The target is an HTH merR-type domain-containing protein from Cytophagales, possibly a single domain of it.

Target sequence: METHIITITYRECAAVYGLSETDLREFTEFGLVQRAEAPDTILAEPDHLARLARLQHDLGLSPEGVDIVLAMRQRLLSLQAELQRQQARAAQLERLLGGSAPTFDID

Starting antibody Fv, each chain numbered sequentially: VH: QVQLVQSGAEVKKPGASVKVSCKASGYFIIVYPHHWVRQAPGQRPEWMGWISVDEDETKYSQKFQDRVNLTRDTSASTVFMELINLRFEDTAIYYCIRSRGSFPWGQGTLVTVSS VL: EIVLTQSPLSLPVTLGQPASISCRSSQDLLNSKGDSDLNWFQQRPGQSPRRLIYKAKWRSSGVPDRFSGSGSGTDFTLRISRVEAEDIGVYYCMQNYDTPYTFGQGTRLEIK

This is the structural model for those sequences.
Amino acid sequence: METHIITITYRECAAVYGLSETDLREFTEFGLVQRAEAPDTILAEPDHLARLARLQHDLGLSPEGVDIVLAMRQRLLSLQAELQRQQARAAQLERLLGGSAPTFDID
Amino acid sequence: QVQLVQSGAEVKKPGASVKVSCKASGYFIIVYPHHWVRQAPGQRPEWMGWISVDEDETKYSQKFQDRVNLTRDTSASTVFMELINLRFEDTAIYYCIRSRGSFPWGQGTLVTVSS
Amino acid sequence: EIVLTQSPLSLPVTLGQPASISCRSSQDLLNSKGDSDLNWFQQRPGQSPRRLIYKAKWRSSGVPDRFSGSGSGTDFTLRISRVEAEDIGVYYCMQNYDTPYTFGQGTRLEIK
Repeated sequence: METHIITITYRECAAVYGLSETDLREFTEFGLVQRAEAPDTILAEPDHLARLARLQHDLGLSPEGVDIVLAMRQRLLSLQAELQRQQARAAQLERLLGGSAPTFDID
Repeated sequence: QVQLVQSGAEVKKPGASVKVSCKASGYFIIVYPHHWVRQAPGQRPEWMGWISVDEDETKYSQKFQDRVNLTRDTSASTVFMELINLRFEDTAIYYCIRSRGSFPWGQGTLVTVSS
Repeated sequence: EIVLTQSPLSLPVTLGQPASISCRSSQDLLNSKGDSDLNWFQQRPGQSPRRLIYKAKWRSSGVPDRFSGSGSGTDFTLRISRVEAEDIGVYYCMQNYDTPYTFGQGTRLEIK
């Protein structure tokens, strides 16, 4: 796990990432960014802020739309991980059956 | 514009069941958990349970676990709360709530249990 | 289950004056991320509850800045800096720290 969490103001975030202050407050309420103790500041990884900005600017998504897309992405990743786990389990079972094959290997 | 529109008021006899619908617009119901809360006249709200995004996984308050069933129909964008074996004390306004963000509430459905 | 105790239960105020409502939790609501899982809701007459404050101190989107929350752990306060006529209603604290989620008794805000 690599965390490069920075503290950034709403104004700085708007200047650097093009994320409006209104959108950042909504992102905070959704839990997509974490609010810092200082007024109008957030704690976030720069890569995550860049991702939020790309979703807004490239796809024209509202904060709610961004939340939906990220939640669906997480669900997709979870399903992919489950598929990989099931494939590994199936391969393991195939090896066990193949490992018992010598008892049927009759000249 | 997120909206949660619930089915209309119902009058039921003790022992009957009720199924309240909550139609969602402005979002996909498969992305968000939904909670159900009821409020008897003059009483504080009471959390009944929630239905998650994961294959209709549910969690219920122990008080209601034997009598409540939360379901959803994604094709109709609707979540449901069914309460069986109704009693007089089940008279309340029943609310659906979408999780996350502002936690928007439906307008409420009055269920009156009387003989 | 977690019990929330509000005080006062009835709060008559004069328009334009401040109001303050307390909520005490039977157990610590501080989560592993350092936020207190305490919310404040407003219920105007004949309406659904509306969330005002989440994580004890943060205003929900669209909530006027005259509303503020403070406190941590077990003791929490909702403040209205200048009460307006539209603020009439019942205010509830609610915890989402552990299921079943529970509400306080409510504080009825009335204009004198």

All structures and binding changes here are computed predictions, not experimental observations.

The first variant is heavy-chain F28M/Y32P/G101P. F28 rests against target I68, Y32 touches I68 and hydrogen-bonds to target D67, and G101 grazes target E29 and F30. Predicted binding versus the incumbent, the best design so far: much weaker. The variant has no reliable placement on the target. Proline cannot supply the tyrosine's hydrogen bond, and two new prolines may distort the loops.

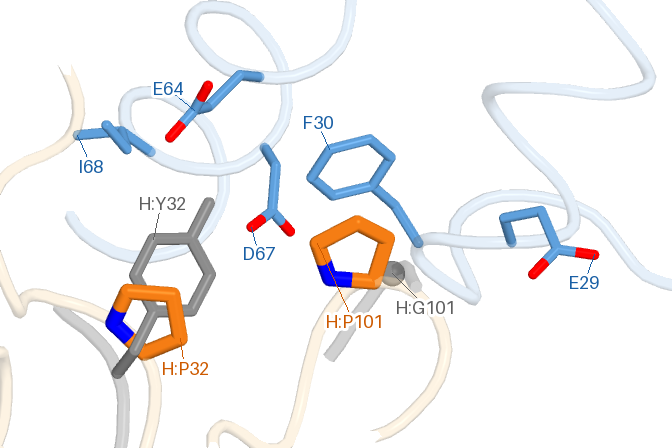
Heavy-chain Y32P/G101P near target E29, F30, D67 and I68, with old side chains gray, new ones orange and target residues blue. In every panel, a dashed line is a polar contact in that particular model; the discussion ignores those that don't recur across predictions.

Heavy-chain Y27L/R98I changes a contact with target I68 (Y27) and a salt bridge to target E64 (R98). Per the model, binding moves sharply downward. No convincing complex forms. Isoleucine cannot pair with a carboxylate, so the missing charge is a likely contributor.

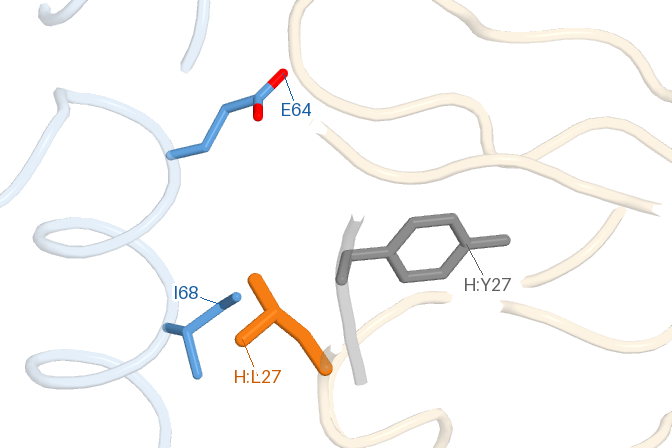
Heavy-chain Y27L near target E64 and I68.

Next, heavy-chain V31L/V53R comes with light-chain Y54E. V31 sits against target A71 and M72, V53 brushes target R75, and Y54 lies against target E29. Under these swaps, predicted affinity goes down. The docking is uncertain, but like charges are a plausible problem: the new arginine would be near R75 and the new glutamate near E29.

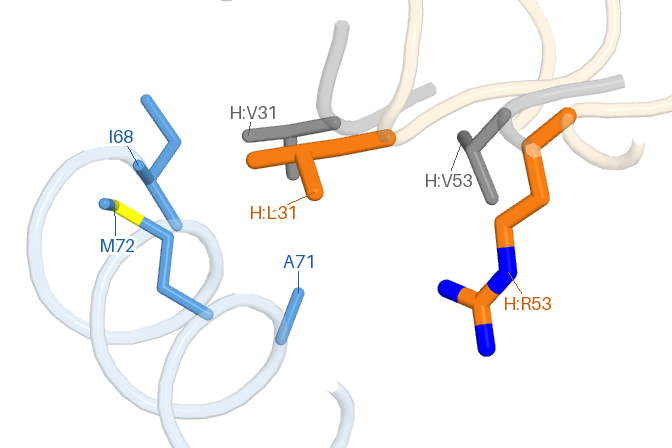
Heavy-chain V31L/V53R with target I68, A71 and M72.

Heavy-chain G101R is paired with light-chain K33T. G101, in CDR-H3, skims target E29 and F30, while K33 just reaches target Q34. Applied to this binder, the pair is predicted to be highly detrimental. The model cannot settle on a binding mode. Arginine might seem to suit E29, but the glycine's site may have no room for it.

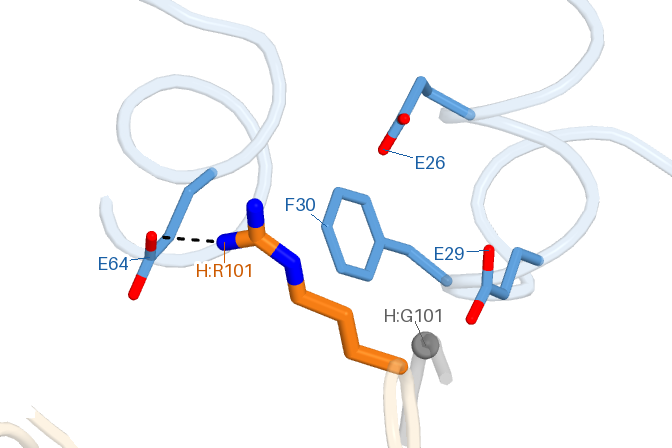
Heavy-chain G101R near target E26, E29, F30 and E64.

Heavy-chain Y32T/R100V is tried with light-chain W58I. Y32 contacts target D67 and I68, R100 salt-bridges D67 and hydrogen-bonds to the target's F30 backbone, and W58 leans on target R35. Probably, these swaps leave the binder holding the target far less tightly. No dependable complex emerges. Both partners of D67 are replaced at once, by side chains likely too short to reach it.

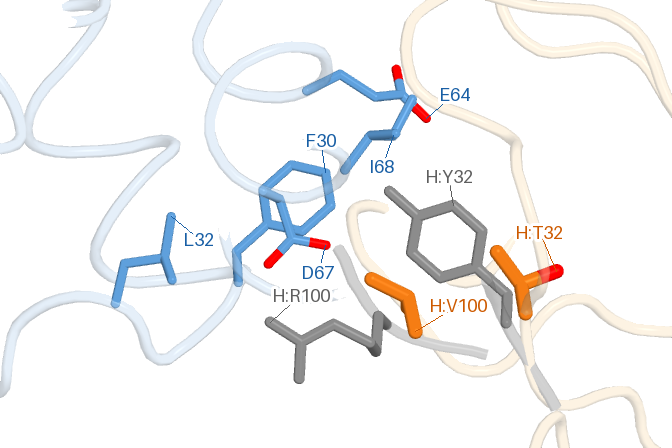
Heavy-chain Y32T/R100V laid onto the earlier design's pose, with target F30, D67 and I68.

Heavy-chain Y32I/E55P comes with light-chain S60G. Y32 hydrogen-bonds to target D67 and S60 to target E29, whereas E55 has no steady partner. Predicted binding versus the incumbent: much weaker. The variant's position is unresolved. Isoleucine keeps hydrophobic character near target I68, but two hydroxyls that served target carboxylates are gone, which may explain the loss.

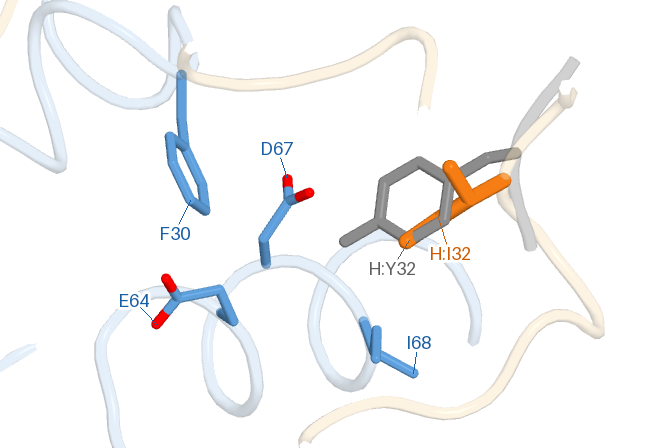
Heavy-chain Y32I near target F30, E64, D67 and I68.

Light-chain Y54A/K57R/S61D works in and beside CDR-L2. Y54 lies against target E29, the S61 backbone hydrogen-bonds to that same glutamate, and K57 makes no lasting contact. Per the model, binding moves steeply downward. There is no trustworthy arrangement to inspect. Losing the ring and adding a negative charge beside an acidic helix could both hurt.

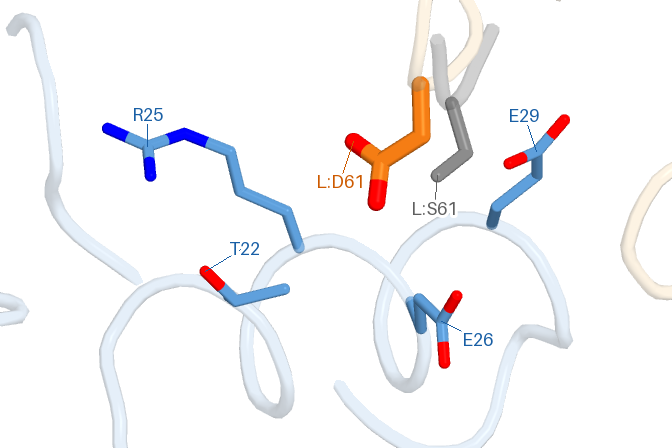
Light-chain S61D laid onto the earlier design's pose, with target R25, E26 and E29.

Heavy-chain Y32N/R98T/S102I replaces the tyrosine at target D67 and I68, the arginine paired with target E64, and a serine that grazes target E29. Under these swaps, predicted affinity goes down a long way. Again the placement is unreliable. Asparagine and threonine can hydrogen-bond, but polarity alone probably cannot replace the reach of tyrosine or the charge of arginine.

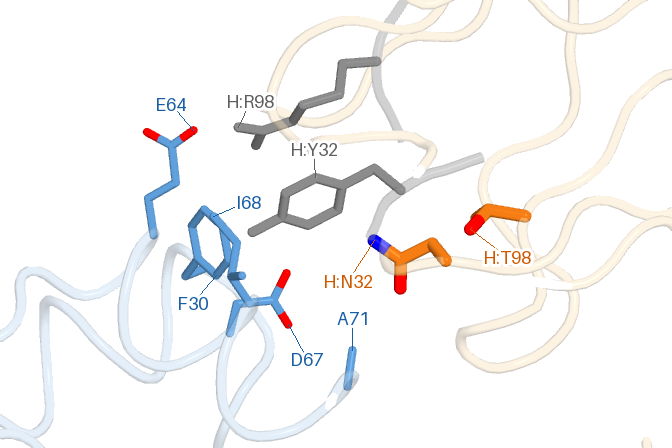
Heavy-chain Y32N/R98T near target E64, D67 and I68.

Heavy-chain V31I/E55L enlarges the valine touching target A71 and M72 and replaces a glutamate with no regular contact. The combination is predicted to be detrimental to binding. Heavy-chain I31 keeps M72 but loses A71, and L55 finds no partner. Leucine at position 31 also appears in a weaker variant, so valine may simply fit this helix face better.

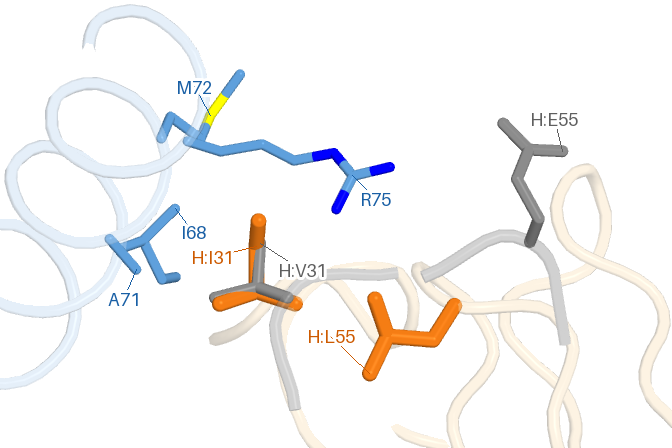
Heavy-chain V31I/E55L with target A71, M72 and R75.

Heavy-chain Y27H and light-chain Y54H change the tyrosines lying against target I68 and E29, respectively. Probably, they leave the binder gripping the target much less tightly. The model finds no clear way to dock it. Histidine is aromatic too, but its smaller, more polar ring may cover these surfaces poorly.

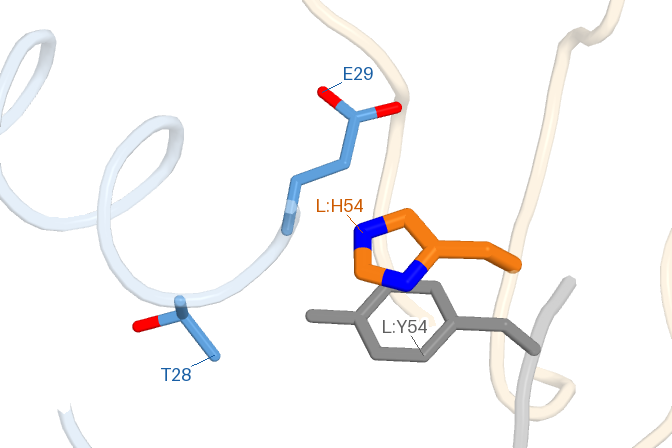
Light-chain Y54H beside target T28 and E29.

Heavy-chain F28P/S102P is combined with light-chain N96D. F28 contacts target I68, S102 brushes target E29, and N96 has no steady partner. Predicted binding versus the incumbent: stronger. Heavy-chain P28 now meets target M72 as well as I68, P102 rests on target F30, and light-chain D96 stays out of contact. The prolines plausibly add compact nonpolar surface while stiffening their loops, though no swap is tested alone. This variant becomes the incumbent, and all three swaps carry forward.

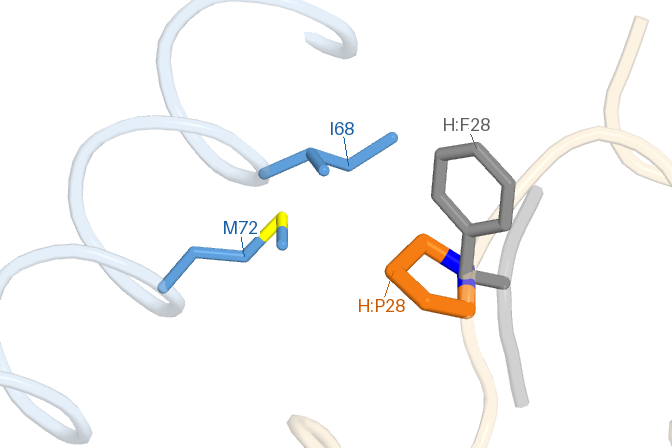
Heavy-chain F28P beside target I68 and M72.

Heavy-chain V53A/D54Y comes with light-chain W58Q. V53 skims target R75, D54 has no consistent contact, and W58 leans on target R35. Per the model, binding moves neither up nor down to any clear degree. Heavy-chain A53 loses touch, but Y54 lies against R75 and E55 salt-bridges it, while light-chain Q58 still contacts R35. Meanwhile heavy-chain Y27 loses target I68, V31 loses target A71, and Y32 loses a hydrogen bond to the I68 backbone. Gains and losses seem to cancel, and the incumbent stays.

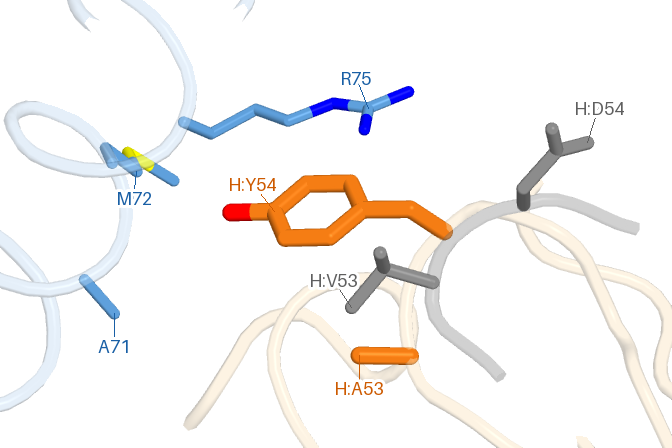
Heavy-chain V53A/D54Y with target A71, M72 and R75.

Heavy-chain Y27I/G101M is joined by light-chain S61R. Y27 touches target I68, G101 grazes target E29 and F30, and in the incumbent S61 hydrogen-bonds to target E26 and, through its backbone, to E29. Under these swaps, predicted affinity drops sharply. No well-defined complex results. Arginine offers a complementary charge, but added bulk at two small residues may crowd the interface.

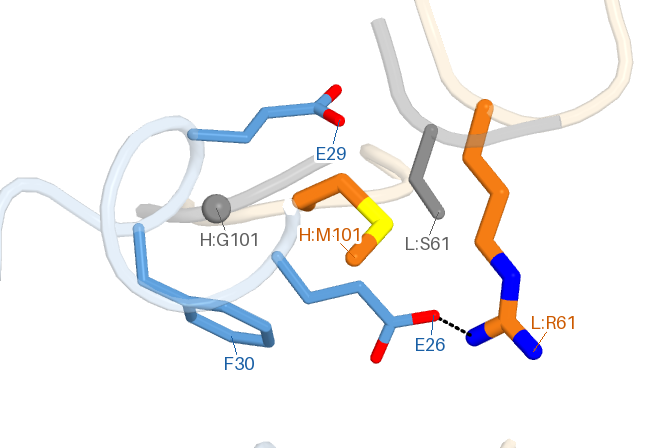
Light-chain S61R and heavy-chain G101M near target E26, E29 and F30.

Heavy-chain R100Y/G101D is tried with light-chain K57R. R100 engages target D67 and the F30 backbone, G101 sits by target E29 and F30, and K57 now just reaches target E37. These swaps are predicted to be very detrimental to binding. The binding mode becomes uncertain. Removing a positive charge and adding a negative one likely makes CDR-H3 a poor match for this acidic surface.

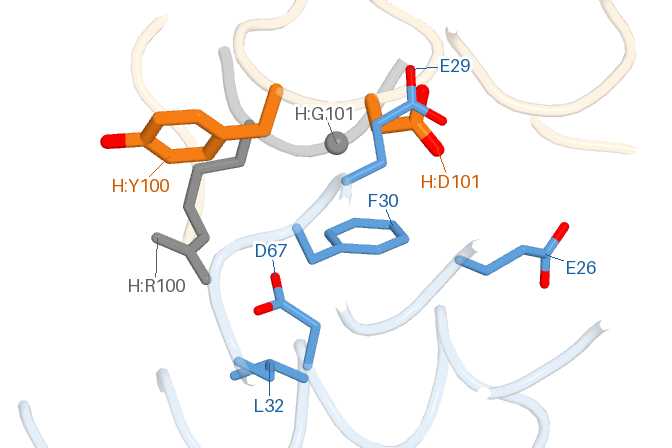
Heavy-chain R100Y/G101D laid onto the earlier design's pose, with target E29, F30 and D67.

Heavy-chain V53A/D56G comes with light-chain S36T. V53 brushes target R75, and the other two have no steady contact. Probably, the swaps leave the binder holding the target about as tightly. None of the new residues engages it. Heavy-chain D54 gains contact with R75 and R100 nestles against target F30 and D67, while P28 loses target M72 and Y32 loses its bond to the target's I68 backbone. These peripheral positions appear tolerant, and the incumbent stays.

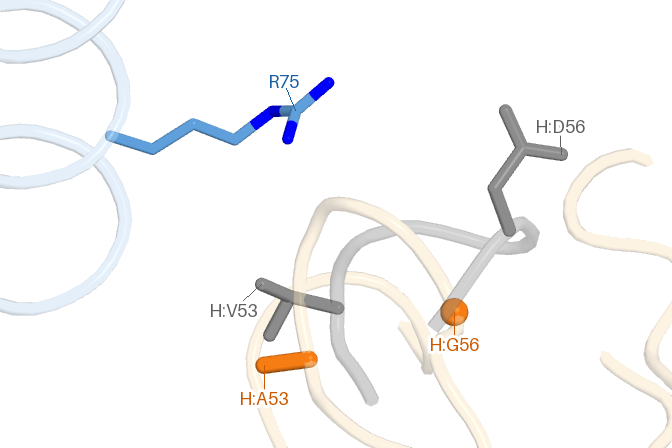
Heavy-chain V53A/D56G with target R75.

Heavy-chain Y27P is paired with light-chain Y54V. Y27 touches target I68, and Y54 both lies against target E29 and hydrogen-bonds to its backbone in the incumbent. Predicted binding versus the incumbent: much weaker. The variant cannot be placed with confidence. Neither replacement offers a broad ring or a hydroxyl, which may be what these sites need.

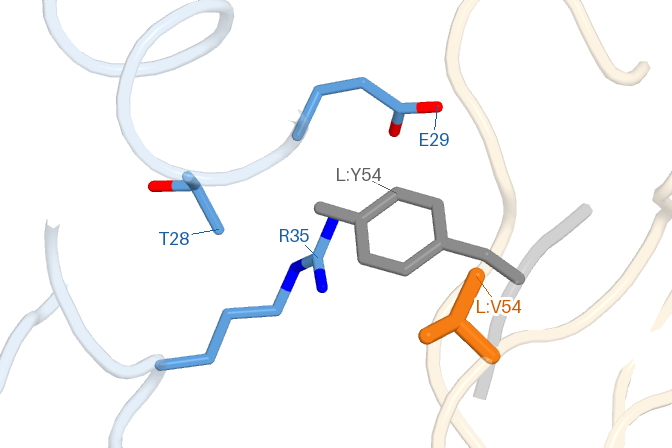
Light-chain Y54V with target T28, E29 and R35.

Light-chain W58Q/Y101W changes the tryptophan against target R35 and a CDR-L3 tyrosine with no lasting contact. Per the model, binding moves upward. Q58 keeps the contact with R35 and adds a hydrogen bond, a natural role for an amide oxygen facing arginine. W101 stays off the target, while heavy-chain R100 gains contact with target F30. W58Q also appears in an earlier variant with no net gain, so it cannot take sole credit, and W101 may help indirectly. Both swaps are kept.

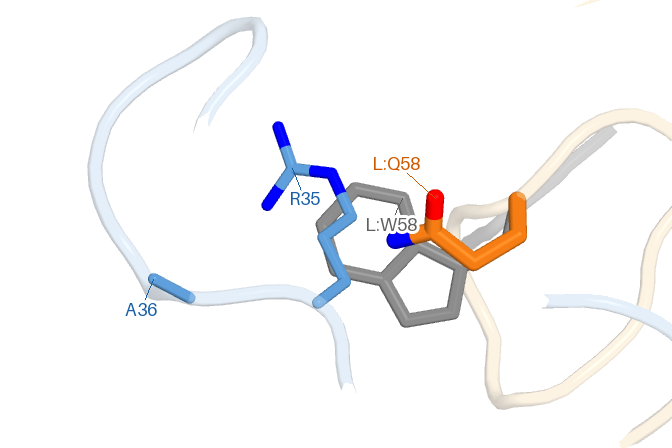
Light-chain W58Q with target R35 and A36.

The best design overall carries heavy-chain F28P/S102P and light-chain W58Q/N96D/Y101W. It is predicted to bind far better than the start, with moderate confidence in the modelled interface.

Final sequence: VH: QVQLVQSGAEVKKPGASVKVSCKASGYPIIVYPHHWVRQAPGQRPEWMGWISVDEDETKYSQKFQDRVNLTRDTSASTVFMELINLRFEDTAIYYCIRSRGPFPWGQGTLVTVSS VL: EIVLTQSPLSLPVTLGQPASISCRSSQDLLNSKGDSDLNWFQQRPGQSPRRLIYKAKQRSSGVPDRFSGSGSGTDFTLRISRVEAEDIGVYYCMQDYDTPWTFGQGTRLEIK

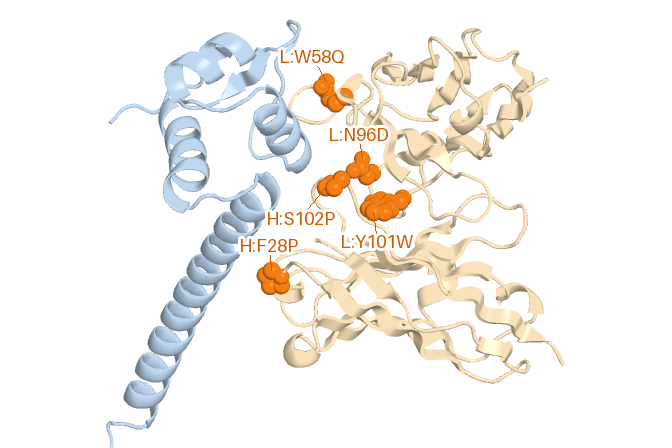
The whole final complex, with the target pale blue, the binder pale orange and side chains that differ from the start as orange spheres.

The predictions favor a binder that meets the target's acidic residues with positive charges and hydrogen-bond donors. Target E64 pairs with heavy-chain R98, and target D67 with heavy-chain R100 and Y32. Target E29 is held by a salt bridge from light-chain R51, hydrogen bonds from S60 and S61, and the ring of Y54.

The target's nonpolar patch at I68, A71 and M72 suits the heavy-chain tyrosines at 27 and 32 together with compact P28 and V31. Target F30 accommodates heavy-chain P102, and target R35 accepts a light-chain glutamine at 58. Extra contacts to target R75 from CDR-H2 bring no net predicted gain.

The predictions argue against removing the two heavy-chain arginines, replacing the interface tyrosines, enlarging heavy-chain V31 or G101, or placing acids near target E29. Because every variant combines swaps, these are shared patterns rather than proven effects of single residues.